A cysteine in a glycine-rich loop marks this site on a barstar (barnase inhibitor) domain-containing protein from Pseudomonadota. The site also includes several aromatic side chains and a short acidic stretch.

Target sequence: MRFLSHRSTAPSPDSPFRTAFRGRFTNLLTWQRLDDFWQVLRTHAGDGWYIYAIGLDVPAAPRGAEDVTRFIDAVDVLLRAEHDEDYCGIVYVDDPGNPGFIKIFDPAHLGVSCGFSNNPPMPGWILTRQPPEPVQDNRTLPQNRRRWWQSLWT

Starting binder, a helical minibinder of 68 residues: SLAASMFKNFMKEFEKALKADKHVEWFESSKEPKKAVLEATDAEGDETLFLNALEFLKSAKKLFKKLQ

Predicted structure:
């Protein structure tokens, strides 16, 4: 069974996407840090960002700058309306000064009795320069989130 | 870690308040301890611990909202 126990018997090396997904992230703990970060991201909006809504199909192509900006505007409104707290803490960025991978957690998905797990909750959306891969395939996206998402691209 | 100990103590204090039927009052008055836990976990850079702490706080808040 385990001729692999003494060698590199791990699965294929992680893709750039999976490597980045498992990397270190800066927590944008305050709303001011989120505002500052959005300004940086807008200057990078044309850099070839995949926008991935977890629970829907993995995007096959990056979005243009107009689409990235539209997503930023819409998701900022959603987060502030639904994460009614004095602090942010639901947006994580690999490098806020030169972003390449962003995790955004859906406040509606938080607090559903998963707080006892050593496994962190899954983000609601990922923005990345790397071609993304499926991160979770067993979640059903709520109908209101699907409608919200679809409205961005019509 | 220090952040993990702080989170465990916060959860224990919440449990005590819950058993005394004082949990809503305690939770709303615990603003400084909540921030201290979140800030400590953020300073340690432990994404998993921070998200778990946030998940717990959100769960408690949602539960209180439904019961009112």
């Amino acid at each position: 069974m385990r001729f692999l126990s003494h060698r590199s018997t791990a699965p294929s090396p992680d893709s750039p996407f999976r490597t980045a997904f498992r990397g270190r992230f800066t927590n944008l703990l305050t709303w001011q840090r989120l505002d500052d970060f959005w300004q940086v991201l807008r200057t990078h909006a044309g850099d070839g960002w995949y926008i991935y809504a977890i629970g829907l199909d993995v995007p096959a192509a990056p979005r243009g700058a107009e689409d990235v900006t539209r997503f930023i505007d819409a998701v900022d409104v959603l987060l502030r309306a639904e994460h009614d707290e004095d602090y942010c803490g639901i947006v994580y960025v690999d490098d806020p000064g030169n972003p390449g991978f962003i995790k955004i957690f859906d406040p509606a998905h938080l607090g559903v009795s998963c707080g006892f797990s050593n496994n962190p909750p899954m983000p609601g959306w990922i923005l990345t320069r790397q071609p993304p891969e499926p991160v979770q395939d067993n979640r059903t996206l709520p109908q209101n989130r699907r409608r919200w998402w679809q409205s961005l691209w019509t | 870690s220090l952040a993990a100990s702080m989170f465990k103590n916060f959860m224990k204090e919440f449990e005590k308040a819950l058993k005394a039927d004082k949990h809503v009052e305690w939770f709303e008055s615990s603003k400084e301890p909540k921030k201290a836990v979140l800030e400590a976990t953020d300073a340690e850079g432990d994404e998993t611990l921070f998200l778990n702490a946030l998940e717990f706080l959100k769960s408690a808040k949602k539960l209180f909202k439904k019961l009112q």

All structures and outcomes here come from predictions of the interface, not from measurements. Each variant is made from, and compared with, the best design so far, called the parent. Replacements are always in the binder.

## Variant 1: position 55

The first replacement is glutamate 55 to serine, in helix 3. The glutamate lies against target Leu110, Gly111 and Gly115 and hydrogen-bonds to the Gly111 backbone. The change is predicted to improve binding greatly and is kept. Serine retains only the hydrogen bond, suggesting that glutamate is too long for this loop.

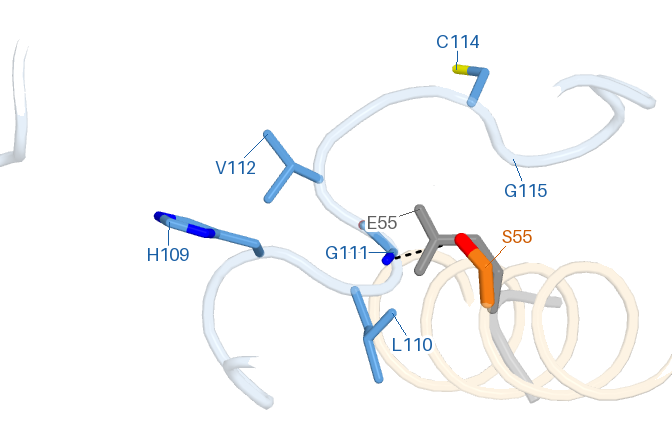
Glutamate 55 to serine beside target Leu110, Gly111 and Gly115, with the old side chain gray, the new one orange and target residues blue. The close-ups each come from a single predicted structure, whose polar contacts are dashed; some don't hold up in repeat predictions, and the text doesn't count them.

## Variant 2: position 62

Lysine 62 to tyrosine replaces a helix 3 residue that hydrogen-bonds to the target's Gly111 backbone. It is predicted to impair binding, so the parent stays. Tyrosine finds no steady contact, probably because its rigid ring cannot reach the loop as lysine does.

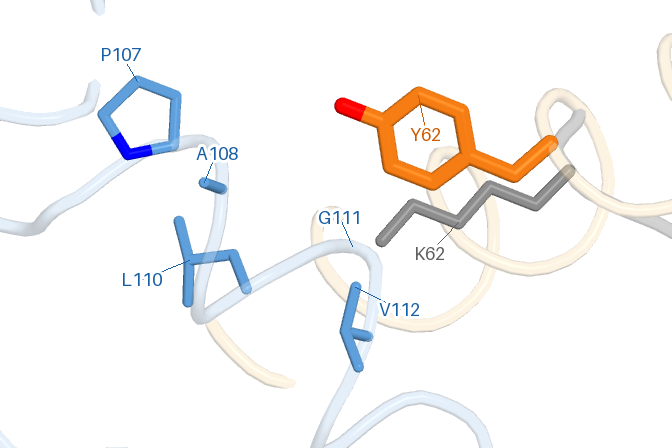
Lysine 62 to tyrosine near target Ala108, Leu110 and Gly111.

## Variant 3: position 57

Leucine 57 to isoleucine alters a helix 3 residue with no lasting target contact. Predicted binding improves, and this becomes the parent. Isoleucine also stays off the target, although binder Phe7 now meets target Phe116. The effect may be indirect, through the binder's own packing.

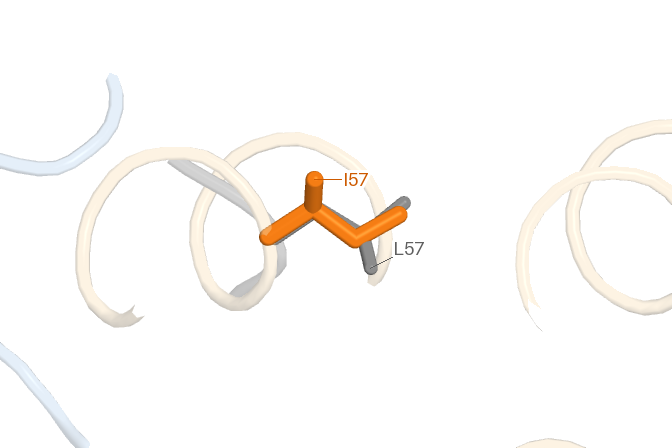
Leucine 57 to isoleucine, with no target residue close enough to draw.

## Variant 4: positions 47 and 51

Glutamate 47 to methionine comes with leucine 51 to tyrosine, both in helix 3. The glutamate touches target Tyr92 and forms a salt bridge with Lys103; the leucine rests on target Tyr92, Phe105 and Pro121. The pair is predicted to impair binding and is dropped. Both new side chains contact target Phe105 and Pro121, among others, but the Lys103 bridge is gone. That loss or tyrosine's bulk could be responsible.

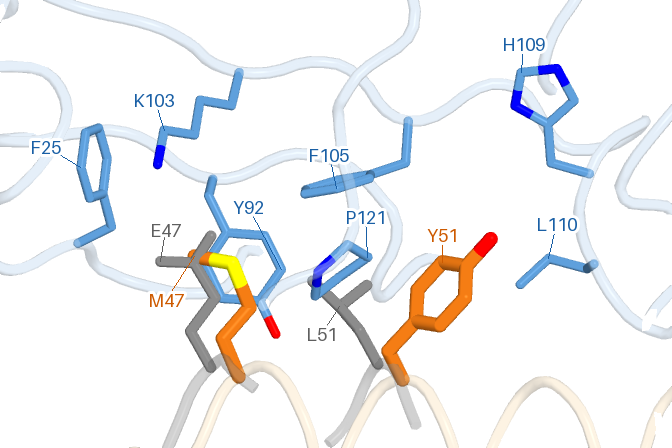
Glutamate 47 to methionine and leucine 51 to tyrosine near target Tyr92, Lys103, Phe105 and Pro121.

## Variant 5: positions 50 and 62

This variant combines phenylalanine 50 to asparagine with lysine 62 to serine. The helix 3 phenylalanine covers target Leu29 and Gly89, while the lysine only grazes Gly111. Predicted binding is impaired, and neither is kept. Asparagine hydrogen-bonds to target Tyr92, and serine has no steady partner. Uncovering Leu29 is a plausible cost, though the two effects cannot be separated.

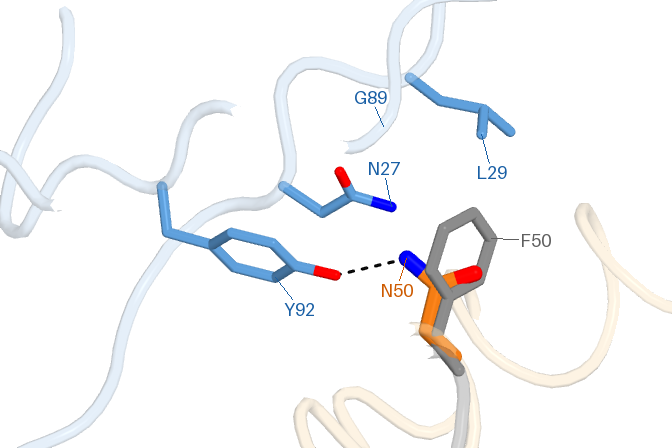
Phenylalanine 50 to asparagine near target Leu29, Gly89 and Tyr92.

## Variant 6: position 62

Lysine 62 to arginine keeps the charge of a residue that just brushes target Gly111. Predicted binding is essentially unchanged, so lysine stays. Arginine hydrogen-bonds to the target backbone at Leu110 and Gly111, while binder Phe7 loses target Phe116; these changes may offset each other.

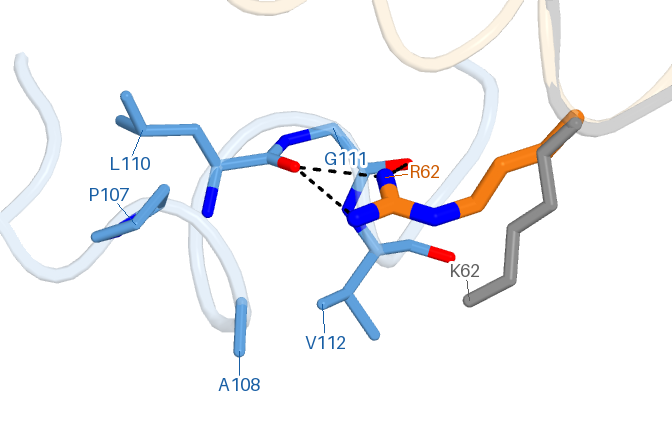
Lysine 62 to arginine beside target Leu110 and Gly111.

## Variant 7: position 50

Phenylalanine 50 to methionine removes the ring lying on target Leu29 and Gly89. This is predicted to improve binding and is carried forward. Methionine keeps the Leu29 contact, binder Leu54 shifts onto target Gly89, and binder Asp42 gains a salt bridge with target Arg33. A flexible hydrophobic chain may let the helices settle more comfortably.

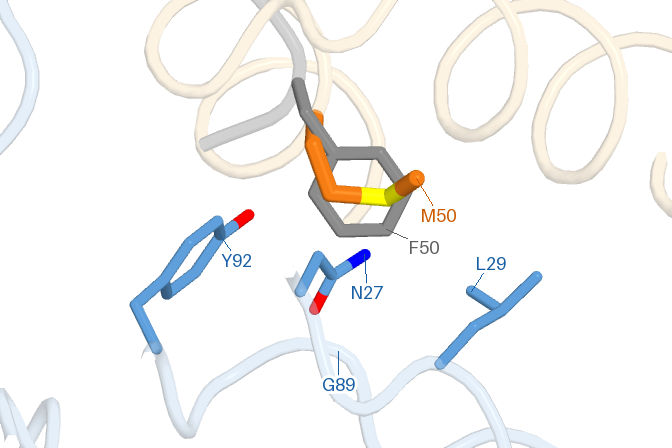
Phenylalanine 50 to methionine beside target Leu29 and Gly89.

## Variant 8: positions 51, 52 and 55

The replacements are leucine 51 to isoleucine, asparagine 52 to glutamate and serine 55 to glutamate. On the target, the leucine touches Phe105, the asparagine skims Ser117, and the serine meets Leu110 and the Gly111 backbone. Together they are predicted to impair binding severely and are discarded. Isoleucine adds target Pro121 and binder Glu52 reaches target Phe116, but Glu55 lacks serine's backbone hydrogen bond. Given variant 1, the longer residue at 55 is the likeliest cause.

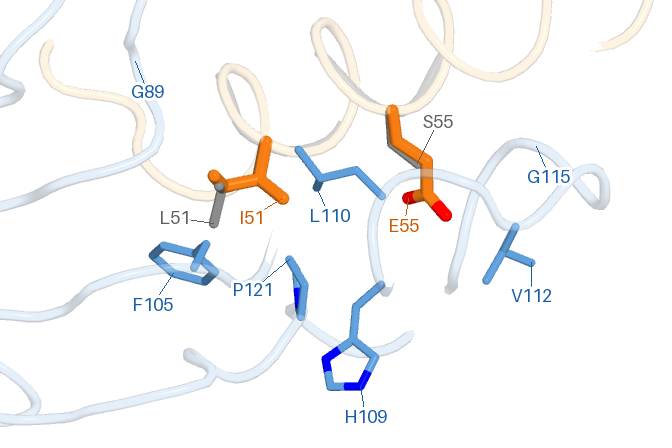
Leucine 51 to isoleucine and serine 55 to glutamate near target Phe105, Leu110 and Pro121.

## Variant 9: positions 55 and 62

Serine 55 to aspartate is paired with lysine 62 to glutamate. Both old residues hydrogen-bond to the target's Gly111 backbone, and the serine also touches Leu110. Predicted binding improves, giving a new parent. Aspartate hydrogen-bonds along the target backbone from Gly111 to Gly115 and to the Ser113 side chain, while Glu62 makes no steady contact. The loop's backbone amides probably cradle the short carboxylate, although neither replacement is tested alone.

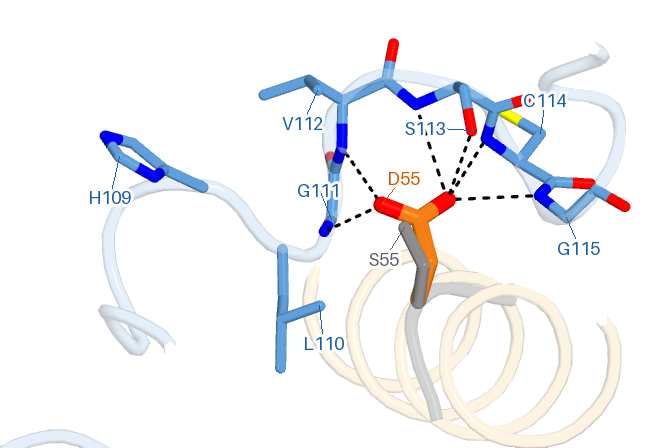
Serine 55 to aspartate at the target loop from His109 to Gly115.

## Variant 10: positions 55 and 62

Aspartate 55 to glutamine changes the residue bonded to the loop, and glutamate 62 to lysine changes one without a steady partner. The combination is predicted to impair binding greatly, and the parent stands. Glutamine touches only target Leu110, and lysine hardly reaches Gly111 and Val112. The lost backbone hydrogen bonds are the probable explanation.

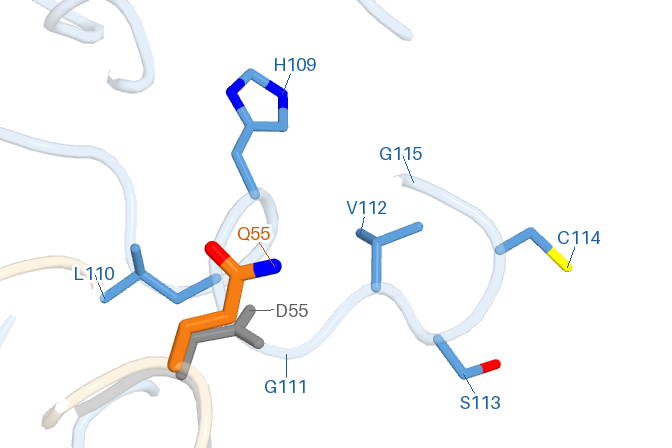
Aspartate 55 to glutamine at the target loop from His109 to Gly115.

## Variant 11: positions 14 and 41

Phenylalanine 14 to lysine in helix 1 accompanies threonine 41 to isoleucine in helix 2. Neither old residue steadily touches the target. Predicted binding stays about level, and the pair is not adopted. The new residues also lie off the interface, which may explain why little changes.

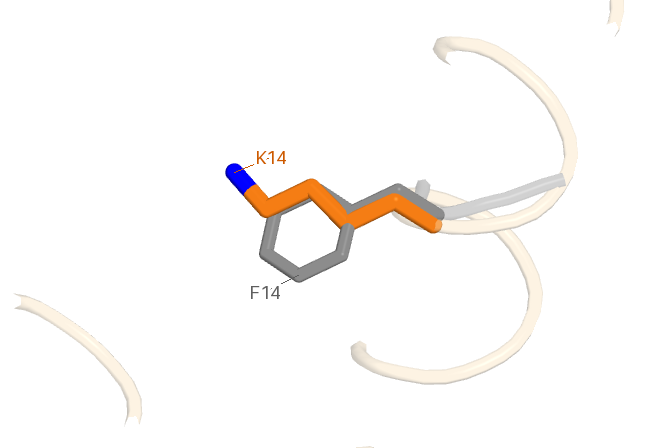
Phenylalanine 14 to lysine, with no target residue near enough to show.

## Variant 12: positions 55, 56 and 59

Aspartate 55 to phenylalanine, phenylalanine 56 to alanine and serine 59 to valine all alter residues facing the target loop. The aspartate bonds along its backbone, Phe56 and Ser59 touch target Cys114, and the serine also bonds to Gly111. Predicted binding is sharply impaired, and none is retained. The new phenylalanine rests on target Leu110 and Gly111 without hydrogen bonds, while alanine and valine make no stable contact. The combined loss of loop contacts likely accounts for this.

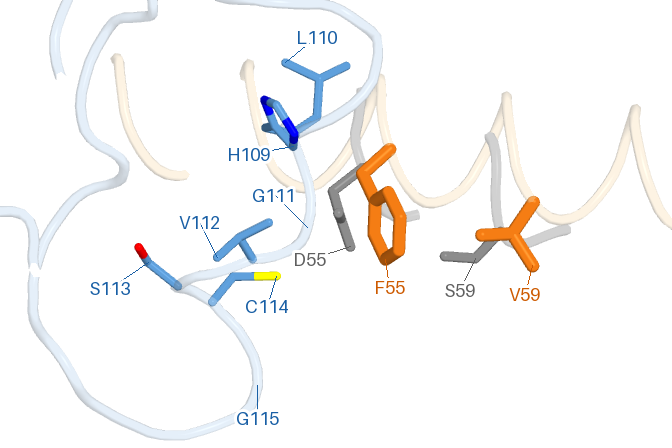
Aspartate 55 to phenylalanine and serine 59 to valine near target Leu110, Gly111 and Cys114.

## Variant 13: positions 14, 61 and 64

Here phenylalanine 14 to lysine joins lysine 61 to glutamine and phenylalanine 64 to tyrosine, the latter two in helix 3. Only Lys61 contacts the target, through the Asp84 backbone and a salt bridge with Glu85. The set is predicted to improve binding and is kept. Glutamine preserves the backbone hydrogen bond, while Lys14 and Tyr64 remain off the target. Binder Lys34 gains contact with target Glu85 and Tyr87, and binder Lys65 pairs with target Asp84. Rearranged charge pairing may help, but no single replacement can be credited.

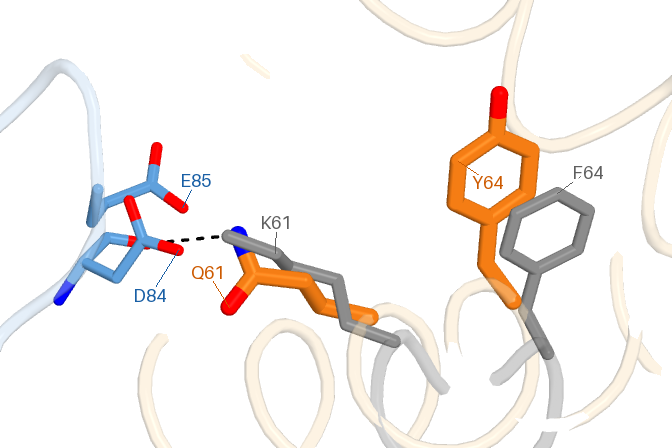
Lysine 61 to glutamine and phenylalanine 64 to tyrosine, with target Asp84 and Glu85.

## Variant 14: position 47

Glutamate 47 to glutamine neutralizes a residue that lies on target Tyr92 and Phe105 and pairs with Lys103. The replacement is predicted to impair binding, so glutamate stays. Glutamine keeps the aromatic contacts but loses the salt bridge, suggesting that the charge itself matters.

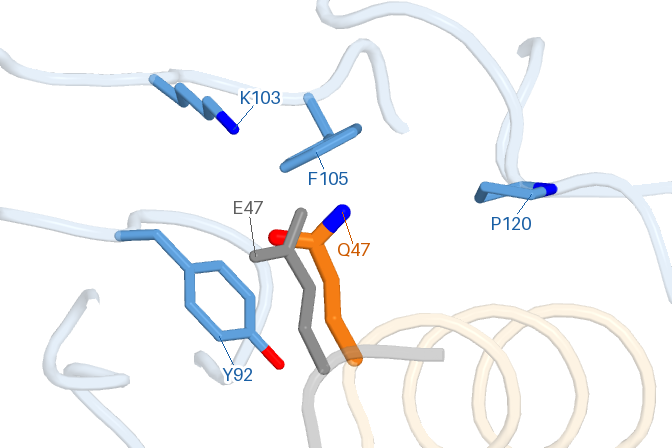
Glutamate 47 to glutamine near target Tyr92, Lys103 and Phe105.

## Variant 15: positions 47, 54 and 55

This variant has glutamate 47 to alanine, leucine 54 to arginine and aspartate 55 to asparagine. On the target, the glutamate meets Tyr92, Lys103 and Phe105, the leucine meets Gly89, and the aspartate holds the loop. Predicted binding is greatly impaired, and the parent remains. No reliable bound arrangement emerges, so contacts cannot explain the result. Removing both carboxylates and crowding in an arginine could each contribute.

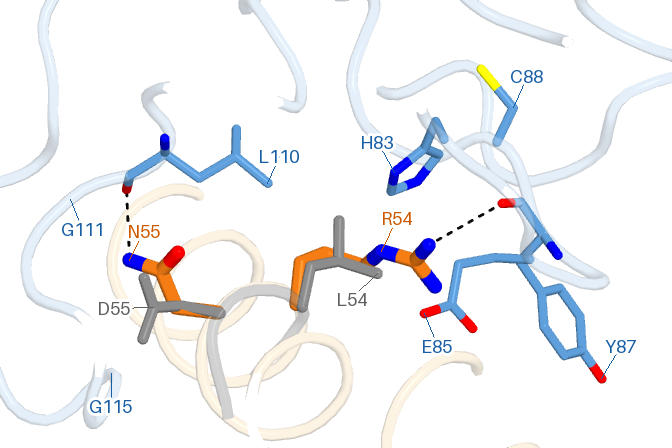
Aspartate 55 to asparagine and leucine 54 to arginine, with target Tyr87, Leu110 and Gly111.

## Variant 16: position 50

Methionine 50 to glutamine gives the residue on target Leu29 a polar end at similar length. This alone is predicted to impair binding severely and is not kept. The binder cannot be placed with confidence, so the new contacts are unknown. Alongside the other variants at 50, the result suggests a need for hydrophobic character.

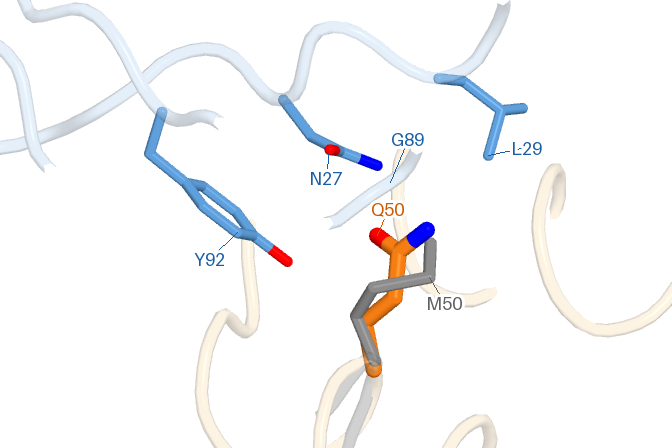
Methionine 50 to glutamine, with target Asn27, Leu29, Gly89 and Tyr92.

## The best design and what the target favors

Variant 13 is the best overall, with a confidently modelled interface and far better predicted binding than the start. It differs from the start by Lys14, Met50, Asp55, Ile57, Gln61, Glu62 and Tyr64.

Final sequence: SLAASMFKNFMKEKEKALKADKHVEWFESSKEPKKAVLEATDAEGDETLMLNALDFIKSAQELYKKLQ

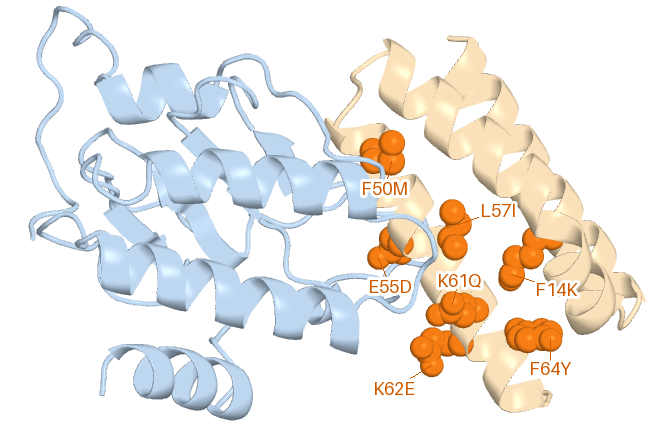
The final complex, with the target pale blue, the binder pale orange and side chains that differ from the start as orange spheres.

The predictions favor an interface carried by helix 3. Position 55 suits a short hydrogen-bonding residue, apparently best an aspartate against the target backbone from Gly111 to Gly115, with binder Phe56 and Ser59 alongside target Cys114. Position 50 suits a hydrophobic residue on target Leu29, methionine more than phenylalanine, and position 47 suits a negative charge facing target Lys103. Around these, the best design pairs binder Lys34 and Lys65 with the target's acidic stretch from Asp84 to Asp86, and binder Asp42 with target Arg33.

The predictions argue against long or bulky residues at 55, polar amides at 50, an uncharged residue at 47 and tyrosine at 62.